# A nanobody against a Bacteroidota GxxExxY protein

The surface covered by the binder, on this GxxExxY protein from Bacteroidota, takes in a short helical stretch, several strands and the end of the chain. It offers charged side chains, hydrocarbon and exposed backbone.

Target: MKTENKIQYLTYLDVRIYDQHLMLIEAKGYSEHERPGVPKLVPAHQIGHRSKERILELDFINQPVGDSKKEKVTFDIKIVIDLGKLPDNLMGVKVIAEENADIILI

Starting nanobody: DVQLVESGGGLVQPGGSLRLSCAYSGSIPSRYLMDWYRQAPGKERELVAGISRNSRTPADSTNYADSVKGRFTISRDSAKNTVYLQMNSLKPEDTAVYYCNALVVSPRDTQEYWGQGTQVTVSS

The two are predicted to dock like this:
């Protein structure tokens, strides 16, 4: 089994540059059969692809809390990233769910 | 599949100008990033300039390597399926093979395509 619980569907993605140095990322999604938990955006593994210099790729995952029954769960996350900690040449953010992905070009 | 064909390279004296063209064909989704890279002999391939449609506005977003800012301009003519790199005030250190690159977004992956390259030589 995979080590992270990728959220099934991404339904909303927004990426904004604020004050010329902060990147705000908002993602919303849902899973039809999942345990409630804490949503996260984590660096995706890229295999031999130069896109990581141009596109920040993030996996949209759930870290379940407790041992609840699986149900339909919605997720909403907002994060802020210091642009100074990112590659200078970045021009987009891609968020990857289990069944779909979306990209915002900045 | 996307096919990229570069043209416009050649020999030019320092201070001269060239315009490179990257013509693309095939099925192009609406979300893509077009880049120019260059590789000089014995060096790693490096990003020169990029252009994309900004997702938040209808305007294009552009990005340049520090070494070419103010001298190079990337532009797009969507009617001709072509991206241009206008290179002015050329220097010997601009000598390289210039490659066109496309990053095309799909629901499941980002696909990358390269052209075959065009030689630019800046020599007195």
């Amino acid at each position: 089994m995979k080590t992270e619980n990728k959220i099934q569907y991404l339904t909303y993605l927004d990426v904004r540059i604020y004050d010329q140095h902060l990147m705000l990322i908002e993602a919303k999604g849902y899973s039809e059969h999942e345990r409630p938990g804490v949503p996260k955006l984590v660096p995706a593994h890229q295999i031999g692809h130069r896109s990581k210099e141009r596109i920040l790729e993030l996996d949209f995952i759930n870290q379940p809390v407790g041992d609840s029954k699986k149900e339909k769960v919605t997720f909403d996350i907002k994060i802020v990233i210091d642009l100074g900690k990112l590659p200078d040449n970045l021009m987009g953010v891609k968020v990857i769910a289990e069944e779909n992905a979306d990209i915002i070009l900045i | 599949d996307v096919q990229l064909v570069e043209s416009g390279g050649g020999l030019v004296q320092p201070g001269g100008s060239l315009r490179l063209s990257c013509a693309y064909s095939g099925s192009i989704p609406s979300r893509y990033l077009m880049d120019w890279y260059r590789q000089a002999p014995g060096k790693e391939r490096e990003l020169v300039a990029g252009i994309s449609r900004n997702s938040r506005t209808p305007a294009d977003s552009t990005n340049y390597a520090d070494s070419v800012k103010g001298r190079f301009t990337i532009s797009r003519d969507s009617a001709k399926n072509t991206v241009y790199l206008q290179m002015n005030s050329l220097k010997p250190e601009d000598t390289a093979v210039y490659y066109c690159n496309a990053l095309v977004v799909s629901p499941r992956d980002t696909q990358e395509y390269w052209g075959q390259g065009t030689q630019v030589t800046v020599s007195s």

All structures are predictions, and changes in binding reflect a computer model's assessment of those interfaces, not measurements. Numbering runs sequentially along each chain and follows no antibody scheme. Each mutant is made from, and compared with, the best design so far, called the working design. At first this is the starting nanobody, which has no reliable placement on the target.

## 1. Arg31→Lys, Leu33→Ile and Glu112→Asp

With Arg31→Lys and Leu33→Ile in CDR1 and Glu112→Asp in CDR3, predicted affinity rises. The binder now adopts a defined pose. Its Lys31 forms a salt bridge with target Asp102, lies against Ile103 and hydrogen-bonds to that residue's backbone. Binder Ile33 rests on target Arg54, Ile55 and Met91, while binder Asp112 pairs with target Arg50. The edits cannot be credited separately, and all three enter the working design.

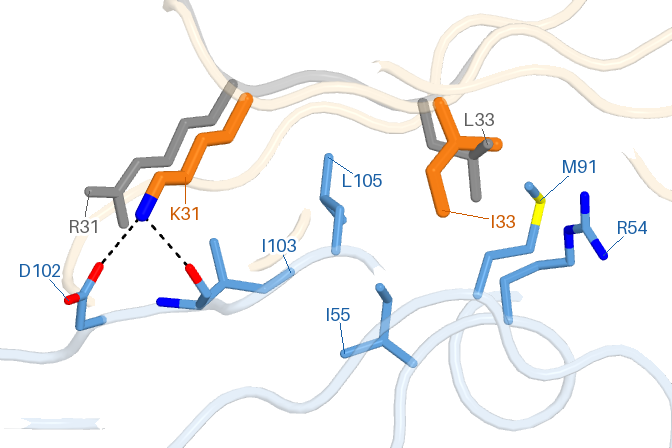
Leu33→Ile and Arg31→Lys near target Arg54, Ile55, Met91, Asp102 and Ile103, with old side chains gray, new ones orange and target residues blue. Only one of the repeated predictions is pictured each time, with dashes for its possible hydrogen bonds; only those that persist from model to model count as bonds in the text.

## 2. Val105→Leu

Val105→Leu in CDR3 brings a predicted gain. Valine touches target Ile103, whereas leucine also reaches Ile55. The extra carbon probably lets it cover more of this hydrophobic patch, and the edit is kept.

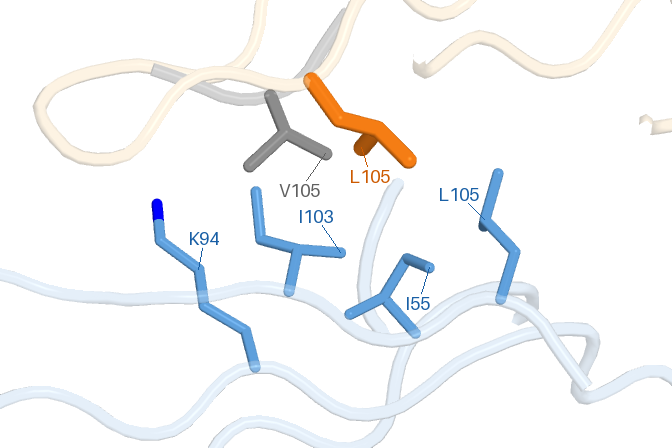
Val105→Leu among target Ile55, Lys94, Ile103 and Leu105.

## 3. Ile33→Leu and Asp35→Lys

Predicted affinity falls sharply with Ile33→Leu and Asp35→Lys, both in CDR1, and the pose becomes uncertain. In the working design, Asp35 forms salt bridges with target Arg50 and Arg54, which would be expected to repel lysine. Reverting position 33 may also disturb its fit against target Arg54 and Met91. Neither edit is retained.

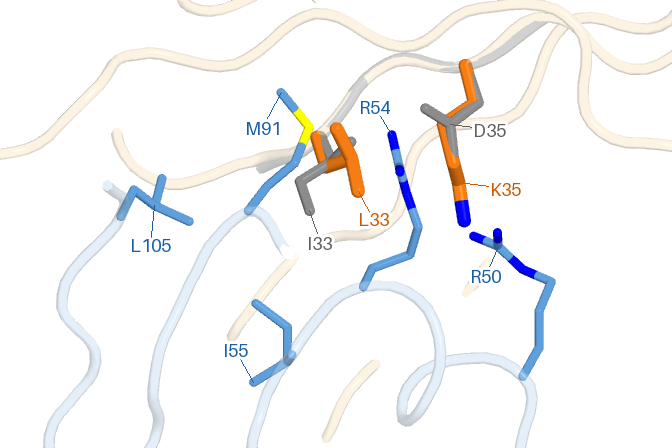
Ile33→Leu and Asp35→Lys overlaid on the earlier pose, near target Arg50, Arg54, Ile55 and Met91.

## 4. Asp35→Trp and Asn54→Ile

Combining Asp35→Trp in CDR1 with Asn54→Ile in CDR2 causes a large predicted loss. No dependable pose remains. Binder Asn54 only grazes target Leu105 and Ile106, so the likelier cause is the bulky, uncharged ring replacing the aspartate that pairs with the target's arginines. The mutant is discarded.

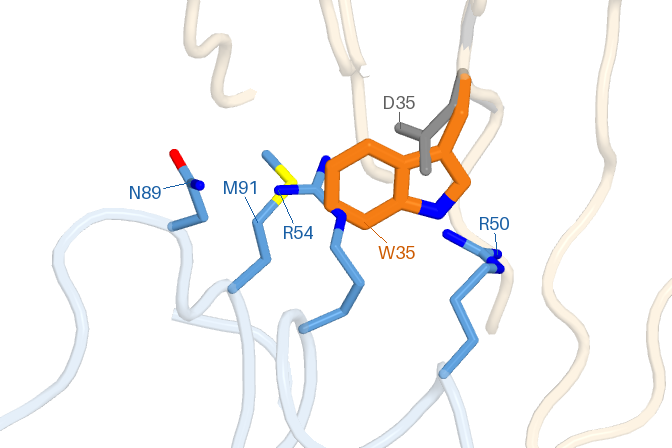
Asp35→Trp overlaid on the earlier pose, beside target Arg50, Arg54, Asn89 and Met91.

## 5. Asp112→Gln

For Asp112→Gln in CDR3, predicted affinity falls. The salt bridge to target Arg50 disappears, and glutamine leans on target His49 instead. That neutral contact seems a poor substitute for a charge pair, so Asp112 stays.

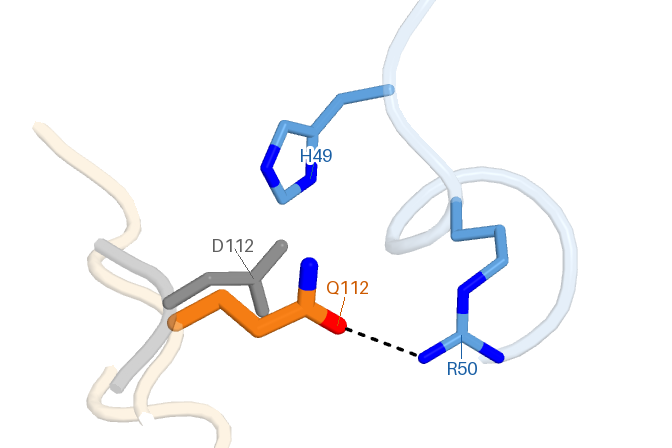
Asp112→Gln beside target His49 and Arg50.

## 6. Tyr32→Val

Tyr32→Val in CDR1 raises predicted affinity. Both side chains merely brush target Leu105, so the contacts offer no explanation. An effect on the loop's shape is possible. Val32 joins the working design.

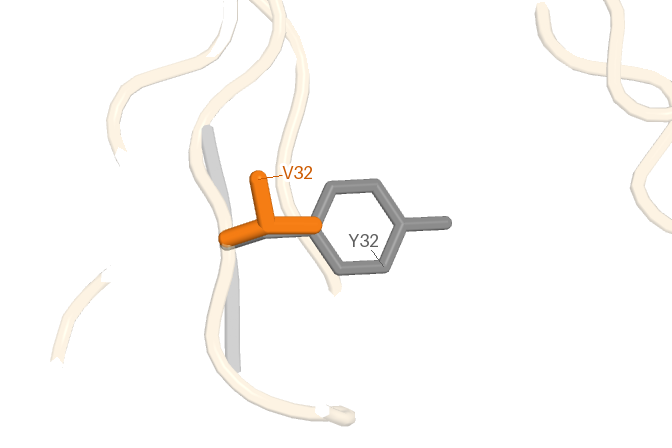
Tyr32→Val, with no target residue near enough to draw.

## 7. Pro29→Gly and Ser55→Asp

A predicted gain follows Pro29→Gly in CDR1 and Ser55→Asp in CDR2. Position 29 has no lasting contact with the target in either form. Like serine, binder Asp55 lies against target Ile104 and Leu105 and hydrogen-bonds to the Leu105 backbone, through both its own backbone and its side chain.

Elsewhere, binder Asn54 settles onto target Ile106. Binder Lys31 loses its salt bridge, and binder Ile33 and Leu47 draw away from target Leu105 and Arg54, respectively. These shifts do not clearly account for the gain or assign it to either edit. Both are carried forward.

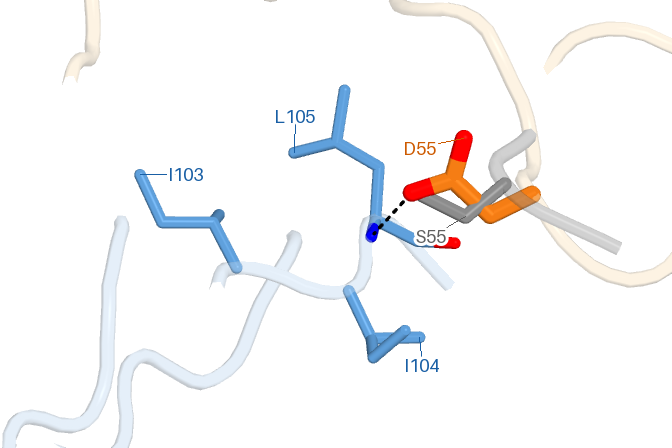
Ser55→Asp alongside target Ile103, Ile104 and Leu105.

## 8. Ile33→Asn

Ile33→Asn in CDR1 lowers predicted affinity greatly, leaving the placement uncertain. Isoleucine sits against target Arg54, Ile55 and Met91. Asparagine is similar in size but polar, and probably suits this largely hydrocarbon setting badly. Ile33 stays.

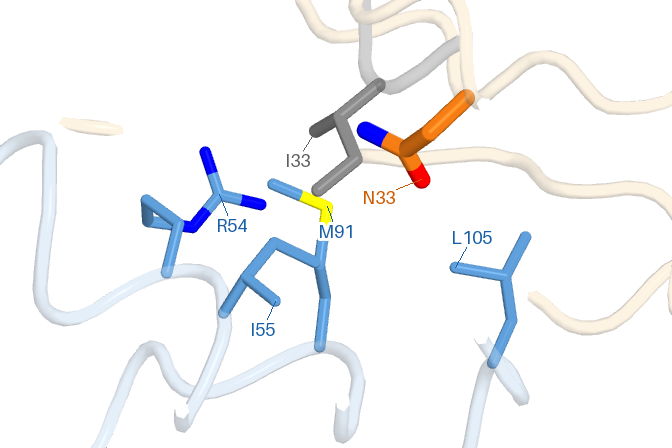
Ile33→Asn facing target Arg54, Ile55, Met91 and Leu105.

## 9. Asn54→Met

Predicted affinity is essentially unchanged by Asn54→Met in CDR2. Either side chain rests on target Ile106, suggesting that this contact has little preference between them. The working design keeps asparagine.

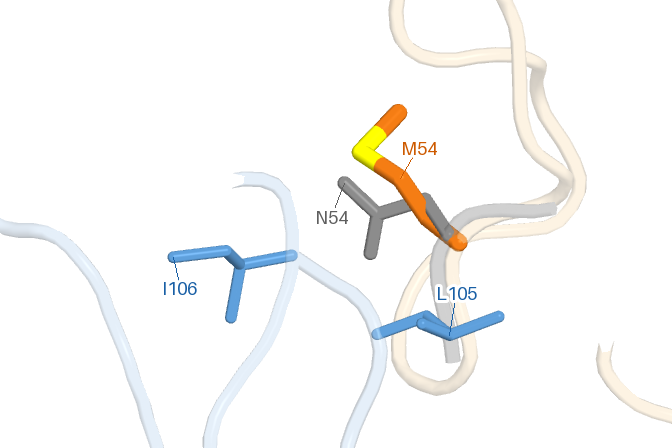
Asn54→Met near target Leu105 and Ile106.

## 10. Val32→Phe and Gly50→Gln

Val32→Phe in CDR1 and Gly50→Gln in CDR2 together give a large predicted loss, with no reliable pose. Binder Gly50 just skims target Arg54 and Met91, where there may be no room for a side chain. Phenylalanine also restores a ring at position 32, where valine outperforms tyrosine. Either edit could be responsible, and both are dropped.

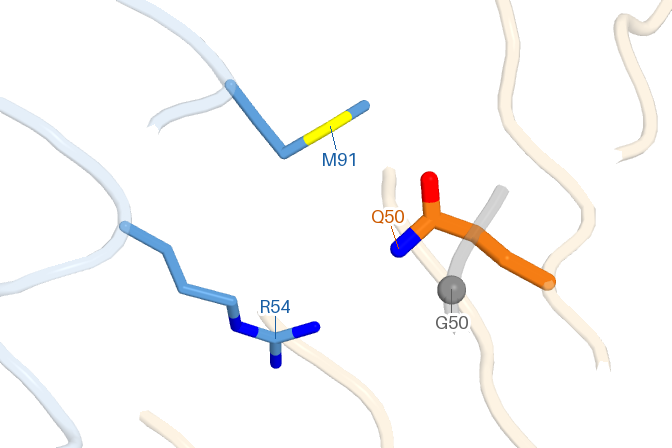
Gly50→Gln next to target Arg54 and Met91.

## 11. Ile33→Gly

With Ile33→Gly in CDR1, predicted affinity falls steeply. Packing against target Arg54 and Ile55 vanishes, leaving a faint touch on Met91. A new contact between binder Asn63 and target Asn89 does not compensate. Together with the asparagine mutant, this suggests that position 33 needs both bulk and nonpolar character. The edit is rejected.

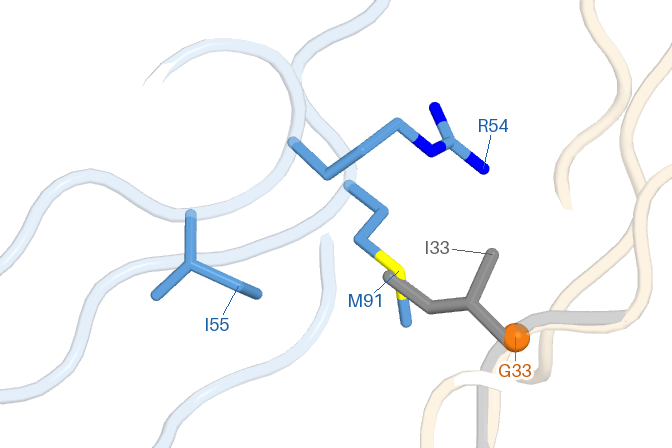
Ile33→Gly opposite target Arg54, Ile55 and Met91.

## 12. Arg53→Phe

The predicted loss from Arg53→Phe in CDR2 is large. Neither side chain does more than graze target Leu105, but the neighbors shift. Binder Asn54 leaves target Ile106, and binder Asp55 loses both its packing on target Ile104 and its backbone-to-backbone bond with Leu105. Arginine may therefore support the loop's conformation. Binder Lys31 regains its salt bridge with target Asp102, to no avail, and Arg53 stays.

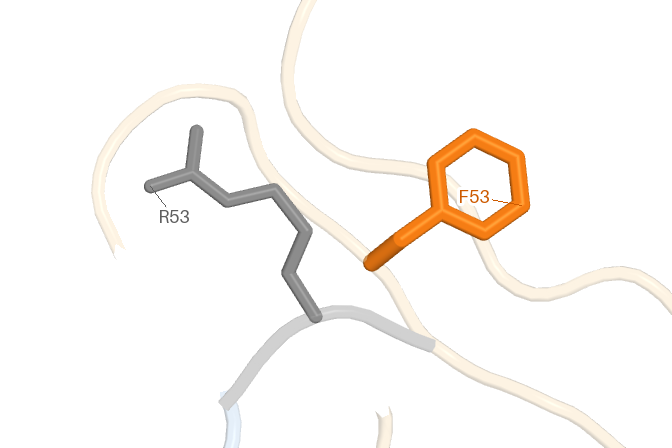
Arg53→Phe, with no target residue within drawing range.

## 13. Arg56→Leu

Arg56→Leu in CDR2 leaves predicted affinity about level. Arginine pairs with target Asp14 and lies against Arg16 and Ile104, but brings its charge close to that of Arg16. Leucine instead contacts target Val15, Ile17 and Ile106. Hydrophobic packing and relief from repulsion may offset the lost salt bridge. The edit is not adopted.

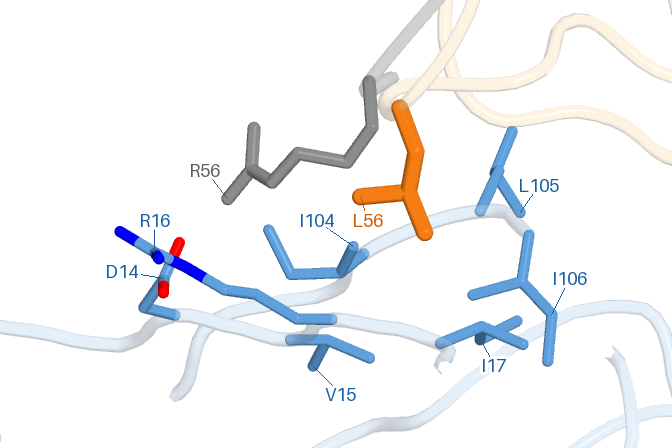
Arg56→Leu near target Asp14, Val15, Arg16, Ile17, Ile104 and Ile106.

## 14. Ser52→Met, Arg53→Phe and Asp112→Gln

When Ser52→Met and Arg53→Phe in CDR2 accompany Asp112→Gln in CDR3, predicted affinity falls sharply. The pose is no longer defined. The last two edits are each unfavorable alone, apparently by unsettling CDR2 and removing a salt bridge to target Arg50. Little can be concluded about binder Ser52, which scarcely meets target Met91 and Leu105. The mutant is set aside.

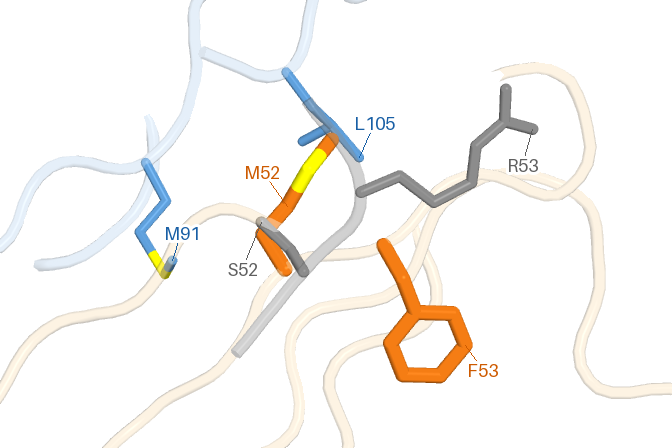
Ser52→Met and Arg53→Phe overlaid on the earlier pose, near target Met91 and Leu105.

## 15. Arg56→Asn, Leu103→Gln and Asp109→Gly

Arg56→Asn in CDR2, with Leu103→Gln and Asp109→Gly in CDR3, makes little predicted difference. Binder Asn56 trades the salt bridge to target Asp14 for a hydrogen bond to the Val15 backbone, while still touching Arg16. Binder Gln103 keeps leucine's contact with target Arg54 but not with Ser51, and position 109 remains barely within reach of target Lys94.

Binder Asp35 and Tyr37 also lose hold of target Arg50. Those contacts may be dispensable here, or the edits may have opposing effects. The working design is unchanged.

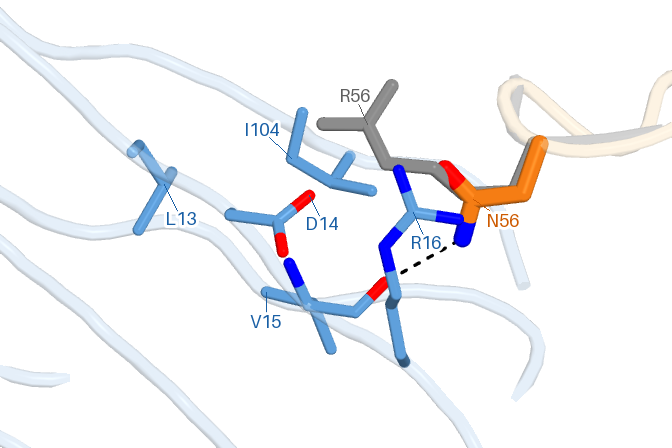
Arg56→Asn beside target Leu13, Asp14, Val15, Arg16 and Ile104.

## 16. Asp35→Gln and Asp55→Asn

A large predicted loss accompanies Asp35→Gln in CDR1 and Asp55→Asn in CDR2. Binder Gln35 makes a hydrogen bond to target Arg54 in place of the salt bridges to Arg50 and Arg54. Binder Asn55 still touches target Ile104 but loses its packing and hydrogen bonds with Leu105.

Binder Lys31, Asn54 and Asn101 also let go of target Leu105, Ile106 and Arg50, respectively, although Lys31 again pairs with target Asp102. Both regions appear weakened, so neither edit can take sole blame, and neither is kept.

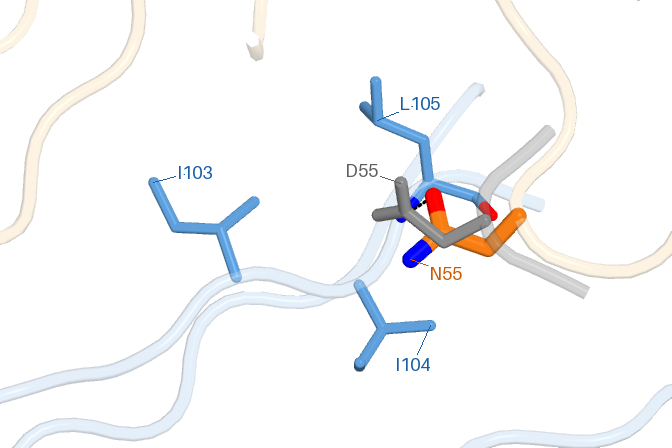
Asp55→Asn alongside target Ile103, Ile104 and Leu105.

## 17. Asp55→Trp

Asp55→Trp in CDR2 reduces predicted affinity substantially. Tryptophan lies against target Asp14 and Ile104 and preserves the backbone-to-backbone bond with Leu105, but loses the side-chain bond and packing there. Binder Asn54 leaves target Ile106, binder Lys31 swaps target Leu105 for Asp102, and binder Ile33 picks up target Leu105. The position probably needs a small side chain able to bond to the target's backbone, as serine and aspartate do. The edit is discarded.

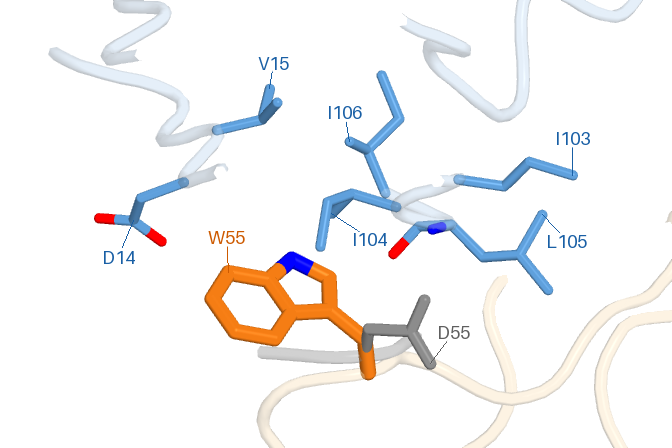
Asp55→Trp among target Asp14, Val15, Ile104, Leu105 and Ile106.

## What the target wants from a binder

The best design overall is mutant 7, which carries Pro29→Gly, Arg31→Lys, Tyr32→Val, Leu33→Ile, Ser55→Asp, Val105→Leu and Glu112→Asp. Its interface is confidently modelled, and its predicted affinity is far above that of the starting nanobody.

Final nanobody: DVQLVESGGGLVQPGGSLRLSCAYSGSIGSKVIMDWYRQAPGKERELVAGISRNDRTPADSTNYADSVKGRFTISRDSAKNTVYLQMNSLKPEDTAVYYCNALVLSPRDTQDYWGQGTQVTVSS

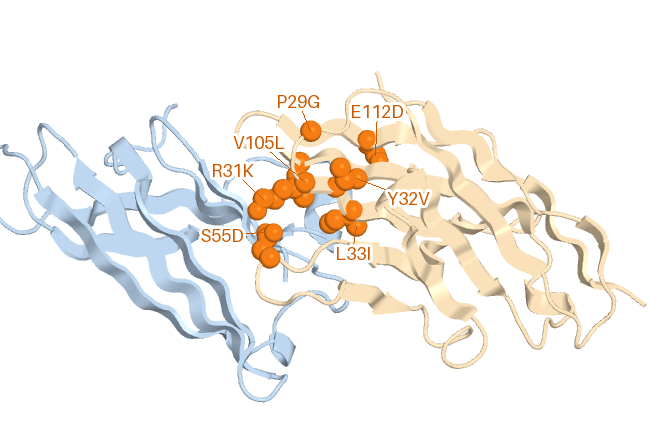
The final complex, with the target pale blue, the binder pale orange and side chains that differ from the start shown as orange spheres.

The predictions favor acidic side chains facing target Arg50 and Arg54. Binder Asp112 and Asp35 supply them, although position 35 is never changed alone, and binder Tyr37 and Asn101 add hydrogen bonds to Arg50. The target's hydrophobic patch of Ile55, Met91 and Ile103 is best served by branched aliphatic residues, binder Ile33 and Leu105.

Along the target's final strand, the predictions favor backbone hydrogen bonds, from binder Lys31 to target Ile103 and from a small polar residue at binder position 55 to target Leu105. Binder Arg53 is worth preserving, and valine is preferred to tyrosine at position 32, though neither makes much contact. Binder positions 54 and 56 appear more tolerant.

The predictions disfavor asparagine or glycine at binder position 33, loss of the charge at 112, aromatic rings at 53 or 55 and, less certainly, replacement of Asp35 or Gly50. They also caution against trading CDR2's hold on the strand for a salt bridge to target Asp102, a contact that returns in several mutants predicted to bind much more weakly.